A patch of protein surface that is greasy in one place and charged in the next poses an awkward problem for anything meant to bind it. The greasy parts want to be covered, away from water. The charged side chains and exposed backbone groups want partners of their own, and a binder that buries them without offering any pays a price. The target here, a DUF2513 domain-containing protein from Oceanithermus sp., presents such a patch: strands carrying leucine, valine, lysine and glutamine, beside loops that hold a tryptophan, several aspartates and some small residues.

Target sequence (possibly one domain of the full protein): MELDWELFNSILKRVESMPPGDWLQLDDPLEVEHALLLRDGGLVELLDVSTHDGKAVVIKRLTLQGHNYLNHIRNETVYRKLKEYVAQSGGRFAFDVILALAKKYALGLMS

The binder is a minibinder of 81 residues, built mainly from helices. Starting binder sequence: SAAEEEMVRLVKRLIEAFFAGNKKKFERTKREIVRLAKRNGMSKRMVVFLARATLRRYPKYDGKRKREFMRKVESFAKELE

Modelled complex:
């Protein structure tokens, strides 16, 4: 399964838009796999509600790191630079590199 | 949290007991769910949400019976209001 950077971003934005106390259920296989990677990367907290017959997760909230990442990519220059990196990688990017680059590009704009 | 993970385990047990027709296990598990929820401040809304989310992961079960299951969950979760 190839990773989809924009799907990561879409899931994070959907979680951010949730009212306090509401949780986001995902049961599309591709979305579930991306959410699990976001959990592994420390960007969301989730519960795995999978059964033998199907995978699903419930995303409870963004972590601080998830919020910070989204804030960095709201800057159009940061977003564009990341998009170029993903395109140049041929879609074979590492998400931990994405996180580091987002911070690096955001810090570079402060100067 | 550990309590939320235990709630998911209990919800799975509740679903499986209902569809197996095991009334004793269903009633016992229902009581465990209510006790766990009260001890941990879990709302009716959260218990109902987890039950529905988990139930969707049993695609082979009959839809009419799934609706009956959810009505039972809504009913006993009123104890958490």
């Amino acid at each position: 399964m190839e990773l989809d950077w924009e799907l990561f971003n879409s899931i994070l934005k959907r979680v951010e838009s949730m009212p306090p106390g509401d949780w986001l259920q995902l049961d599309d296989p591709l979305e579930v796999e991306h959410a699990l990677l976001l959990r592994d990367g420390g960007l969301v907290e989730l519960l795995d509600v999978s059964t033998h017959d199907g995978k699903a997760v419930v995303i409870k909230r963004l972590t601080l790191q998830g919020h910070n990442y989204l804030n960095h990519i709201r800057n159009e220059t940061v977003y564009r630079k990341l998009k170029e990196y993903v395109a140049q990688s041929g879609g074979r990017f590492a998400f931990d590199v994405i996180l580091a680059l987002a911070k690096k590009y955001a810090l570079g704009l402060m100067s | 949290s550990a309590a939320e993970e235990e709630m998911v385990r209990l919800v799975k047990r509740l679903i499986e007991a209902f569809f197996a027709g095991n009334k004793k296990k269903f009633e016992r598990t229902k009581r465990e769910i209510v006790r766990l929820a009260k001890r941990n401040g879990m709302s009716k809304r959260m218990v109902v949400f987890l039950a529905r989310a988990t139930l969707r992961r049993y695609p082979k079960y009959d839809g009419k019976r799934k609706r009956e299951f959810m009505r039972k969950v809504e009913s006993f979760a009123k104890e958490l209001e």

Two of its helices do most of the work. On helix 1, Glu4, Val8 and Lys12 face the target. On helix 3, Arg45, Met46, Phe49, Leu50, Ala53, Arg56 and Arg57 do, followed by Tyr58 and Pro59 in the loop after it. Every structure and every verdict below is computed: a structure prediction model's view of the interface sorts the mutants, and no laboratory assay does. Each mutation is made on the running best, which at first is the starting binder.

Q: The binder's Glu4, near the start of helix 1, packs against the target's Leu47 and Lys60 and forms a salt bridge with Lys60. Could Glu4 to Ile weaken the interaction with the target?

A: Yes, the prediction is that it weakens it, and the running best stays as it is. The model gives no reliable placement for this mutant, so its new contacts can't be read. A likely reason is that isoleucine has no charge to offer the target's Lys60.

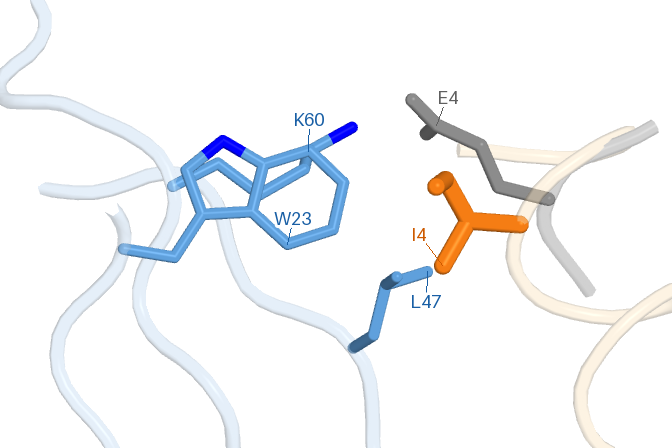
Glu4 to Ile, with the old side chain in gray, the new one in orange and the target's Trp23, Leu47 and Lys60 in blue. In every panel, a dashed line is a polar contact in that particular model; only those that persist from model to model count as bonds in the text.

Q: Further along helix 1, the side chain of the binder's Lys12 hydrogen-bonds to the backbone of the target's Ser50, in a loop. If the binder carried Lys12 to Ile, would its binding to the target get stronger?

A: No, it is predicted to weaken instead, so lysine stays. Again the mutant has no trustworthy pose. Isoleucine can't form a hydrogen bond through its side chain, so the link to Ser50 is probably lost with nothing polar to replace it.

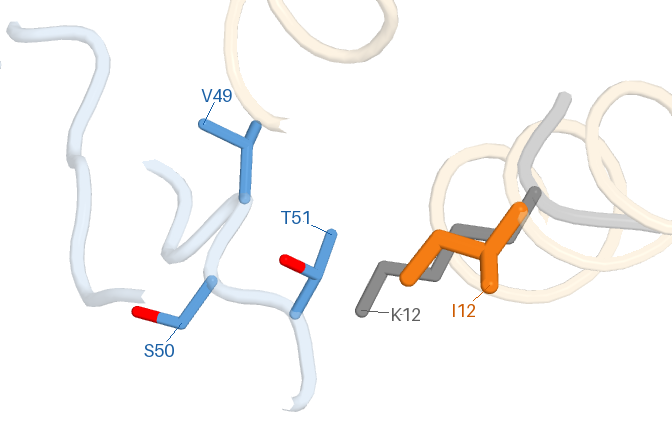
Lys12 to Ile, shown with the target's Val49, Ser50 and Thr51.

Q: On helix 3, the binder's Leu50 packs on the target's Trp23 and Leu47, a greasy side chain among greasy neighbours. I'm sorry to bother you, but could you say whether Leu50 to Phe is a favourable change for binding the target?

A: No, it is predicted to be unfavourable, and the running best keeps leucine. Phenylalanine is just as greasy, so polarity is not the issue. Its larger, flat ring may fit less well here, but without a dependable pose for the mutant that remains a guess.

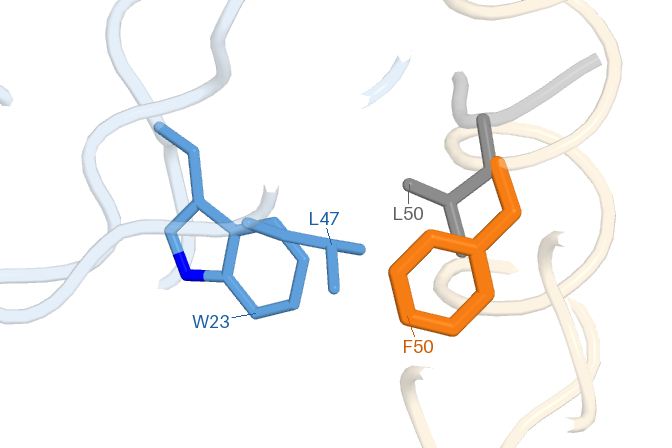
Leu50 to Phe, shown with the target's Trp23 and Leu47.

Q: Also on helix 3, the binder's Met46 packs on the target's Trp23. When you have a moment, I would like to know how the Met46 to Lys variant compares with the running best in its affinity for the target.

A: It is predicted to outperform the reference, and Lys46 joins the running best. The new side chain still packs on Trp23, so the listed contact is unchanged and doesn't explain the gain by itself. One possibility is that lysine's long carbon chain keeps the tryptophan covered while its charged end stays in water.

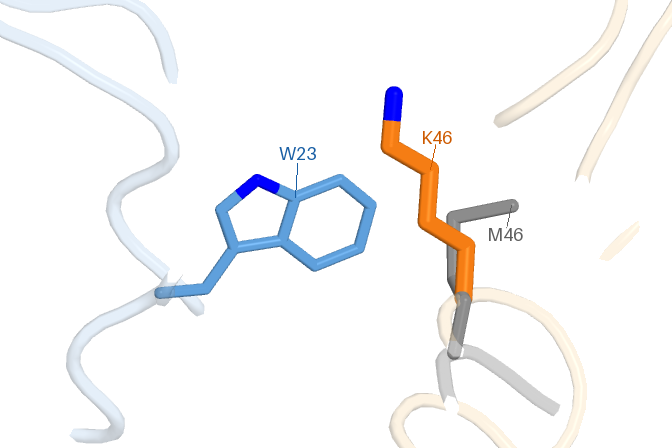
Met46 to Lys, shown with the target's Trp23.

Q: Back on helix 1, Lys12 still holds the backbone of the target's Ser50 through its side chain. Methionine is about as long and flexible as lysine, but has no charge. Could Lys12 to Met weaken the interaction with the target?

A: Yes, and by a large margin in the prediction, so this mutation is dropped. The model can't place the mutant with confidence. Since methionine roughly matches lysine in length, the likelier loss is the polar, charged end that serves Ser50.

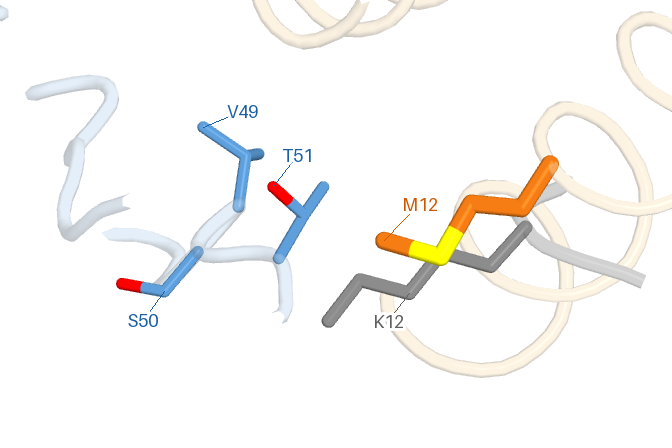
Lys12 to Met, shown with the target's Val49, Ser50 and Thr51.

Q: The binder's Thr54, on helix 3, only grazes the target's Val49. If the binder carried Thr54 to Ile, would its binding to the target get stronger?

A: Yes, it is predicted to get much stronger, and Ile54 is carried forward alongside Lys46. Isoleucine now packs properly on Val49. Elsewhere, the binder's Glu4 gains packing on the target's Trp23, and the binder's Lys60 gains a salt bridge with the target's Asp53. The simplest reading is that a greasy side chain suits a greasy neighbour better than threonine's hydroxyl does.

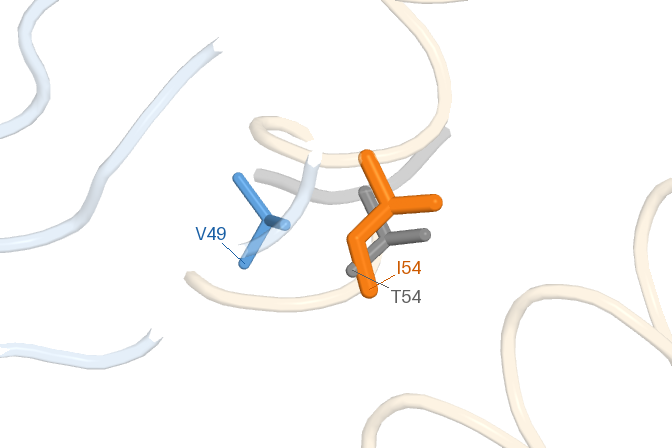
Thr54 to Ile, shown with the target's Val49.

Q: The binder's Phe49, on helix 3, packs on the target's Trp23 and Val58. Tryptophan is aromatic too, but bigger. I'm sorry to bother you, but could you say whether Phe49 to Trp is a favourable change for binding the target?

A: No, it is predicted to be strongly unfavourable, and Phe49 stays. The new side chain keeps both contacts and adds Gln25, yet the neighbouring Ala53 of the binder no longer packs on Gln25. The extra bulk probably costs more than the added contact returns.

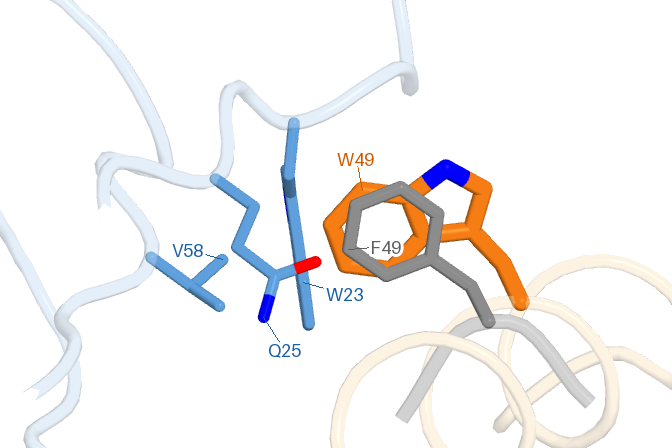
Phe49 to Trp, shown with the target's Trp23, Gln25 and Val58.

Q: The binder's Ala53, one of the smallest side chains on helix 3, packs on the target's Gln25, and its backbone hydrogen-bonds to the same residue. When you have a moment, I would like to know how the Ala53 to Leu variant compares with the running best in its affinity for the target.

A: It is predicted to fall far short of the reference, so alanine remains. Leucine reaches more of the target, packing on Gln25, Val49 and Val58. But the backbone hydrogen bond to Gln25 disappears, as do the packing of the binder's Phe49 on Val58 and the salt bridge from the binder's Lys60 to Asp53. A larger side chain seems to crowd out contacts that were already there.

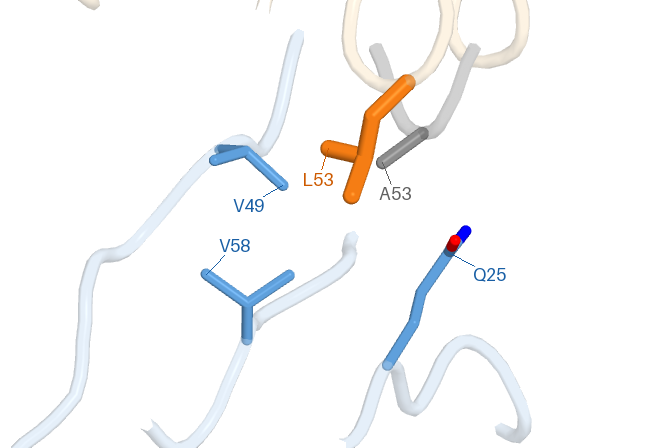
Ala53 to Leu, shown with the target's Gln25, Val49 and Val58.

Q: Lys12 comes up once more, with its side chain still bonded to the backbone of the target's Ser50. Histidine is polar and can form hydrogen bonds, though it is shorter than lysine. Could Lys12 to His weaken the interaction with the target?

A: Yes, the prediction is that it does, and the running best keeps lysine. Histidine makes only slight contact with Val49, Ser50 and Thr51, and the hydrogen bond is gone. The binder's Glu4 also loses its packing on Trp23. Polarity alone appears not to be enough here; lysine's reach probably matters as well.

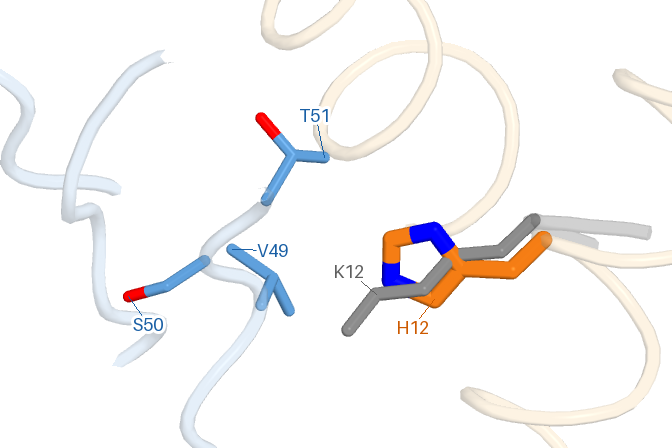
Lys12 to His, shown with the target's Val49, Ser50 and Thr51.

Q: The binder's Glu5 sits beside Glu4 on helix 1 but does little at the interface, just brushing the target's Leu47. If the binder carried Glu5 to Ala, would its binding to the target get stronger?

A: No, it is predicted to weaken instead, and Glu5 stays. Alanine has no lasting contact with the target, but so little was there before that the contacts hardly explain the result. Losing a negative charge may play a part, though nothing in the model's interface shows how.

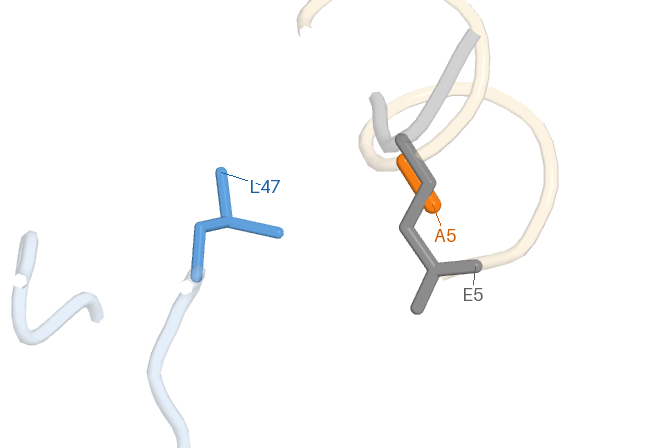
Glu5 to Ala, shown with the target's Leu47.

Q: Near the end of helix 3, the binder's Arg57 packs on the target's Asp27, Thr51, Gly54 and Ala56. It forms a salt bridge with Asp27, and its backbone hydrogen-bonds to Thr51. I'm sorry to bother you, but could you say whether Arg57 to Gln is a favourable change for binding the target?

A: Yes, it is predicted to be favourable, and Gln57 joins Lys46 and Ile54 in the running best. Glutamine replaces the salt bridge with a hydrogen bond to Asp27, keeps the backbone bond to Thr51, and still packs on Thr51, Gly54 and Ala56. The binder's Lys46 gains a side-chain hydrogen bond to the backbone of Gly21, while Ala53 loses its backbone bond to Gln25. Perhaps a second positive charge at Asp27 is dispensable, since the binder's Arg56 already supplies one.

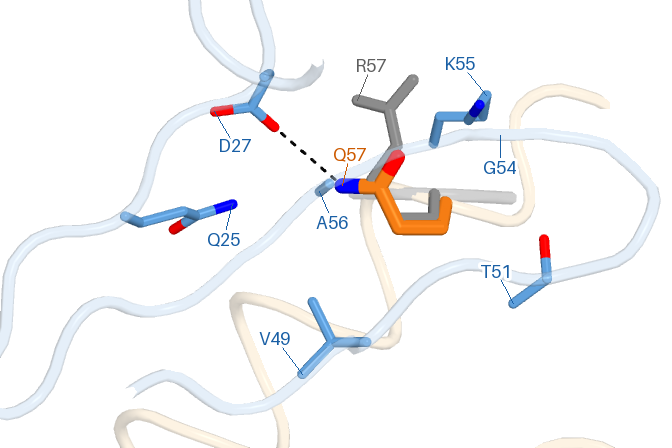
Arg57 to Gln, shown with the target's Gln25, Asp27, Val49, Thr51, Gly54, Lys55 and Ala56.

Q: At the start of helix 3's contact surface, the binder's Arg45 forms a salt bridge with the target's Asp22. When you have a moment, I would like to know how the Arg45 to Lys variant compares with the running best in its affinity for the target.

A: It is predicted to match the reference closely, and the running best keeps arginine. Lysine carries the same positive charge and makes the same salt bridge, which probably accounts for the tie. The one listed loss is the bond from the binder's Lys46 to the backbone of Gly21, and it doesn't shift the verdict.

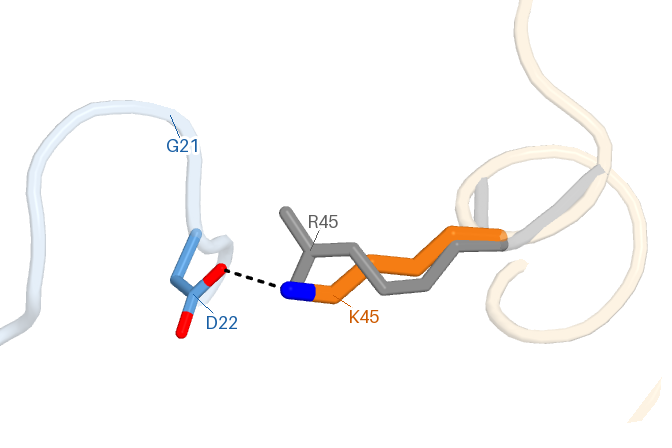
Arg45 to Lys, shown with the target's Gly21 and Asp22.

Q: The binder's Glu4 now packs on the target's Trp23, Leu47 and Lys60, and keeps its salt bridge with Lys60. Could Glu4 to Val weaken the interaction with the target?

A: Yes, the model expects a large loss, so glutamate stays. Valine packs on Leu47 only; the contacts with Trp23 and Lys60 are gone, salt bridge included. As with isoleucine at this position, a greasy side chain likely fails because it leaves the target's lysine without a partner.

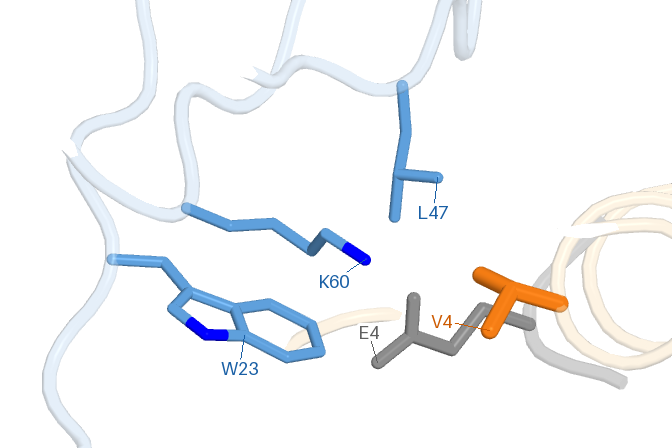
Glu4 to Val, shown with the target's Trp23, Leu47 and Lys60.

Q: The binder's Arg35 lies on helix 2 and has no steady contact with the target. Glutamate would reverse its charge. If the binder carried Arg35 to Glu, would its binding to the target get stronger?

A: No, binding is predicted to stay about the same, and Arg35 is kept. Glutamate has no steady contact either. Even a reversed charge seems to matter little when the side chain is away from the interface.

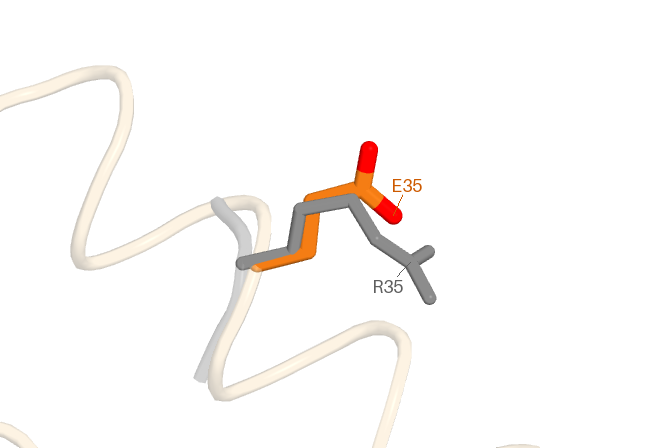
Arg35 to Glu, where no target residue is close enough to be drawn.

Q: On helix 1, between Glu4 and Lys12, the binder's Val8 packs on the target's Val49. I'm sorry to bother you, but could you say whether Val8 to Phe is a favourable change for binding the target?

A: No, it is predicted to be strongly unfavourable, and Val8 stays. Phenylalanine still packs on Val49, but its neighbours suffer: Glu4 loses its packing on Trp23 and Leu47, and Lys12 loses its bond to the backbone of Ser50. The larger ring probably disturbs how the rest of helix 1 meets the target.

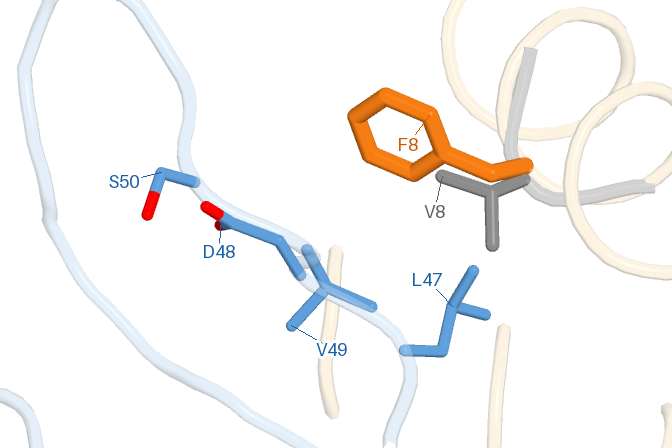
Val8 to Phe, shown with the target's Leu47, Asp48, Val49 and Ser50.

Q: The binder's Gln57 hydrogen-bonds to the target's Asp27, bonds through its backbone to Thr51, and packs on Thr51, Gly54 and Ala56. When you have a moment, I would like to know how the Gln57 to Tyr variant compares with the running best in its affinity for the target.

A: It is predicted to fall far short of the reference, and glutamine is retained. On paper tyrosine does well: it hydrogen-bonds to Gln25 and Asp27, keeps the backbone bond to Thr51, and packs on Asp27, Thr51 and Ala56. Packing on Gly54 goes, as does that of the binder's Ala53 on Gln25. These contacts don't readily explain so large a drop, though the bulk of the ring may contribute.

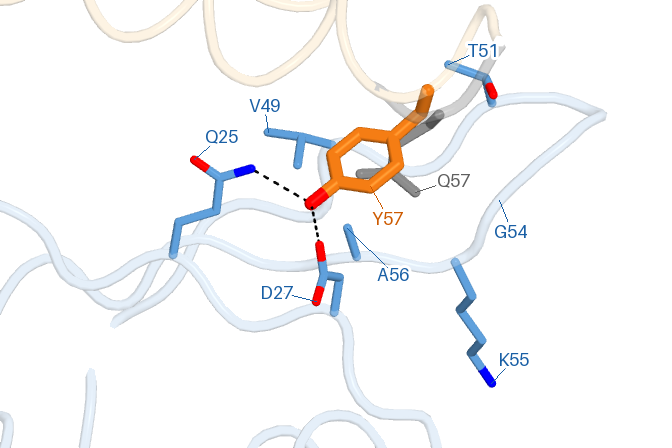
Gln57 to Tyr, shown with the target's Gln25, Asp27, Val49, Thr51, Gly54, Lys55 and Ala56.

Q: The binder's Ala53 packs on the target's Gln25, and glycine would remove its side chain altogether. Could Ala53 to Gly weaken the interaction with the target?

A: Unlikely; it is predicted to stay similar, and the running best keeps alanine. Glycine gives up the packing but hydrogen-bonds to Gln25 through its backbone, while the binder's Gln57 loses its bond to Asp27. Gains and losses may roughly cancel.

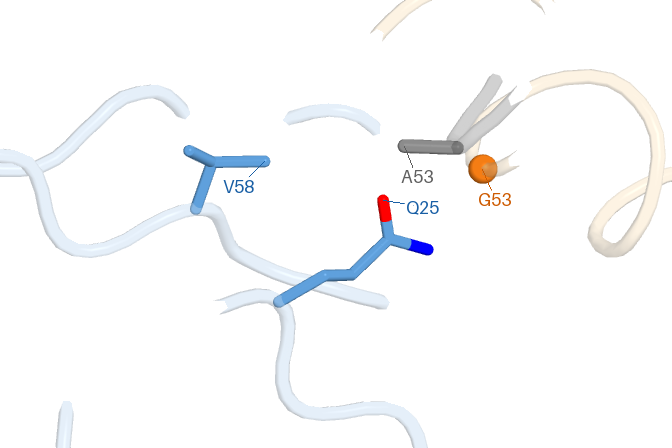
Ala53 to Gly, shown with the target's Gln25 and Val58.

The overall best is therefore the starting binder with three mutations, Met46 to Lys, Thr54 to Ile and Arg57 to Gln, and it is predicted to bind far better than the start. Final binder sequence: SAAEEEMVRLVKRLIEAFFAGNKKKFERTKREIVRLAKRNGMSKRKVVFLARAILRQYPKYDGKRKREFMRKVESFAKELE

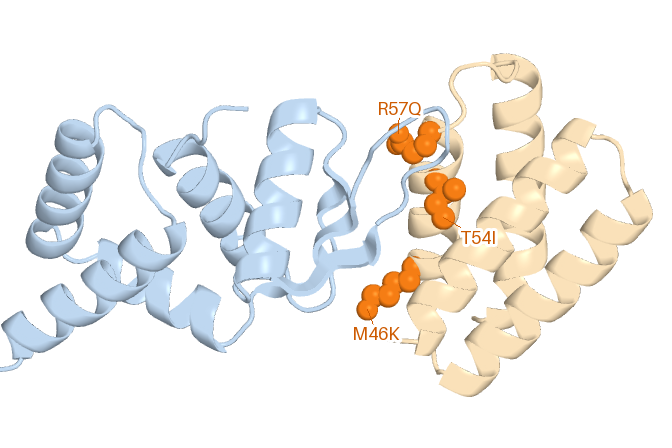
The whole final complex, with the target in pale blue, the binder in pale orange and the side chains that differ from the start as orange spheres.

What, then, does this target want from a binder? On helix 1, the predictions favor an acidic side chain at position 4, facing the target's Lys60; both greasy replacements do worse. Position 8 favors the modest valine against Val49 over a bulky ring. Position 12 favors lysine, which can reach the backbone of Ser50; isoleucine, methionine and histidine all lose ground. Glu5 is also worth keeping, though the reason is unclear.

On helix 3, position 45 needs a positive charge for Asp22, and arginine and lysine serve equally well. Position 46 favors lysine over methionine beside Trp23. Phe49 and Leu50 cover the greasy patch, and a larger aromatic does worse at either place. Position 53 should stay small: alanine and glycine are level, while leucine is much worse. Position 54 favors greasy isoleucine against Val49. Position 57 favors glutamine, ahead of arginine and far ahead of tyrosine. Arg56, Tyr58 and Pro59 also touch the target, but no mutation tests them.

The pattern to avoid is adding bulk for the sake of more contact. Several larger side chains here gain or keep contacts of their own and are still predicted to bind worse, often while neighbouring contacts vanish. The predictions favor filling a real gap, as at position 54, and otherwise keeping each charge and hydrogen bond matched to its partner. Whether the final binder truly binds is a question for the laboratory.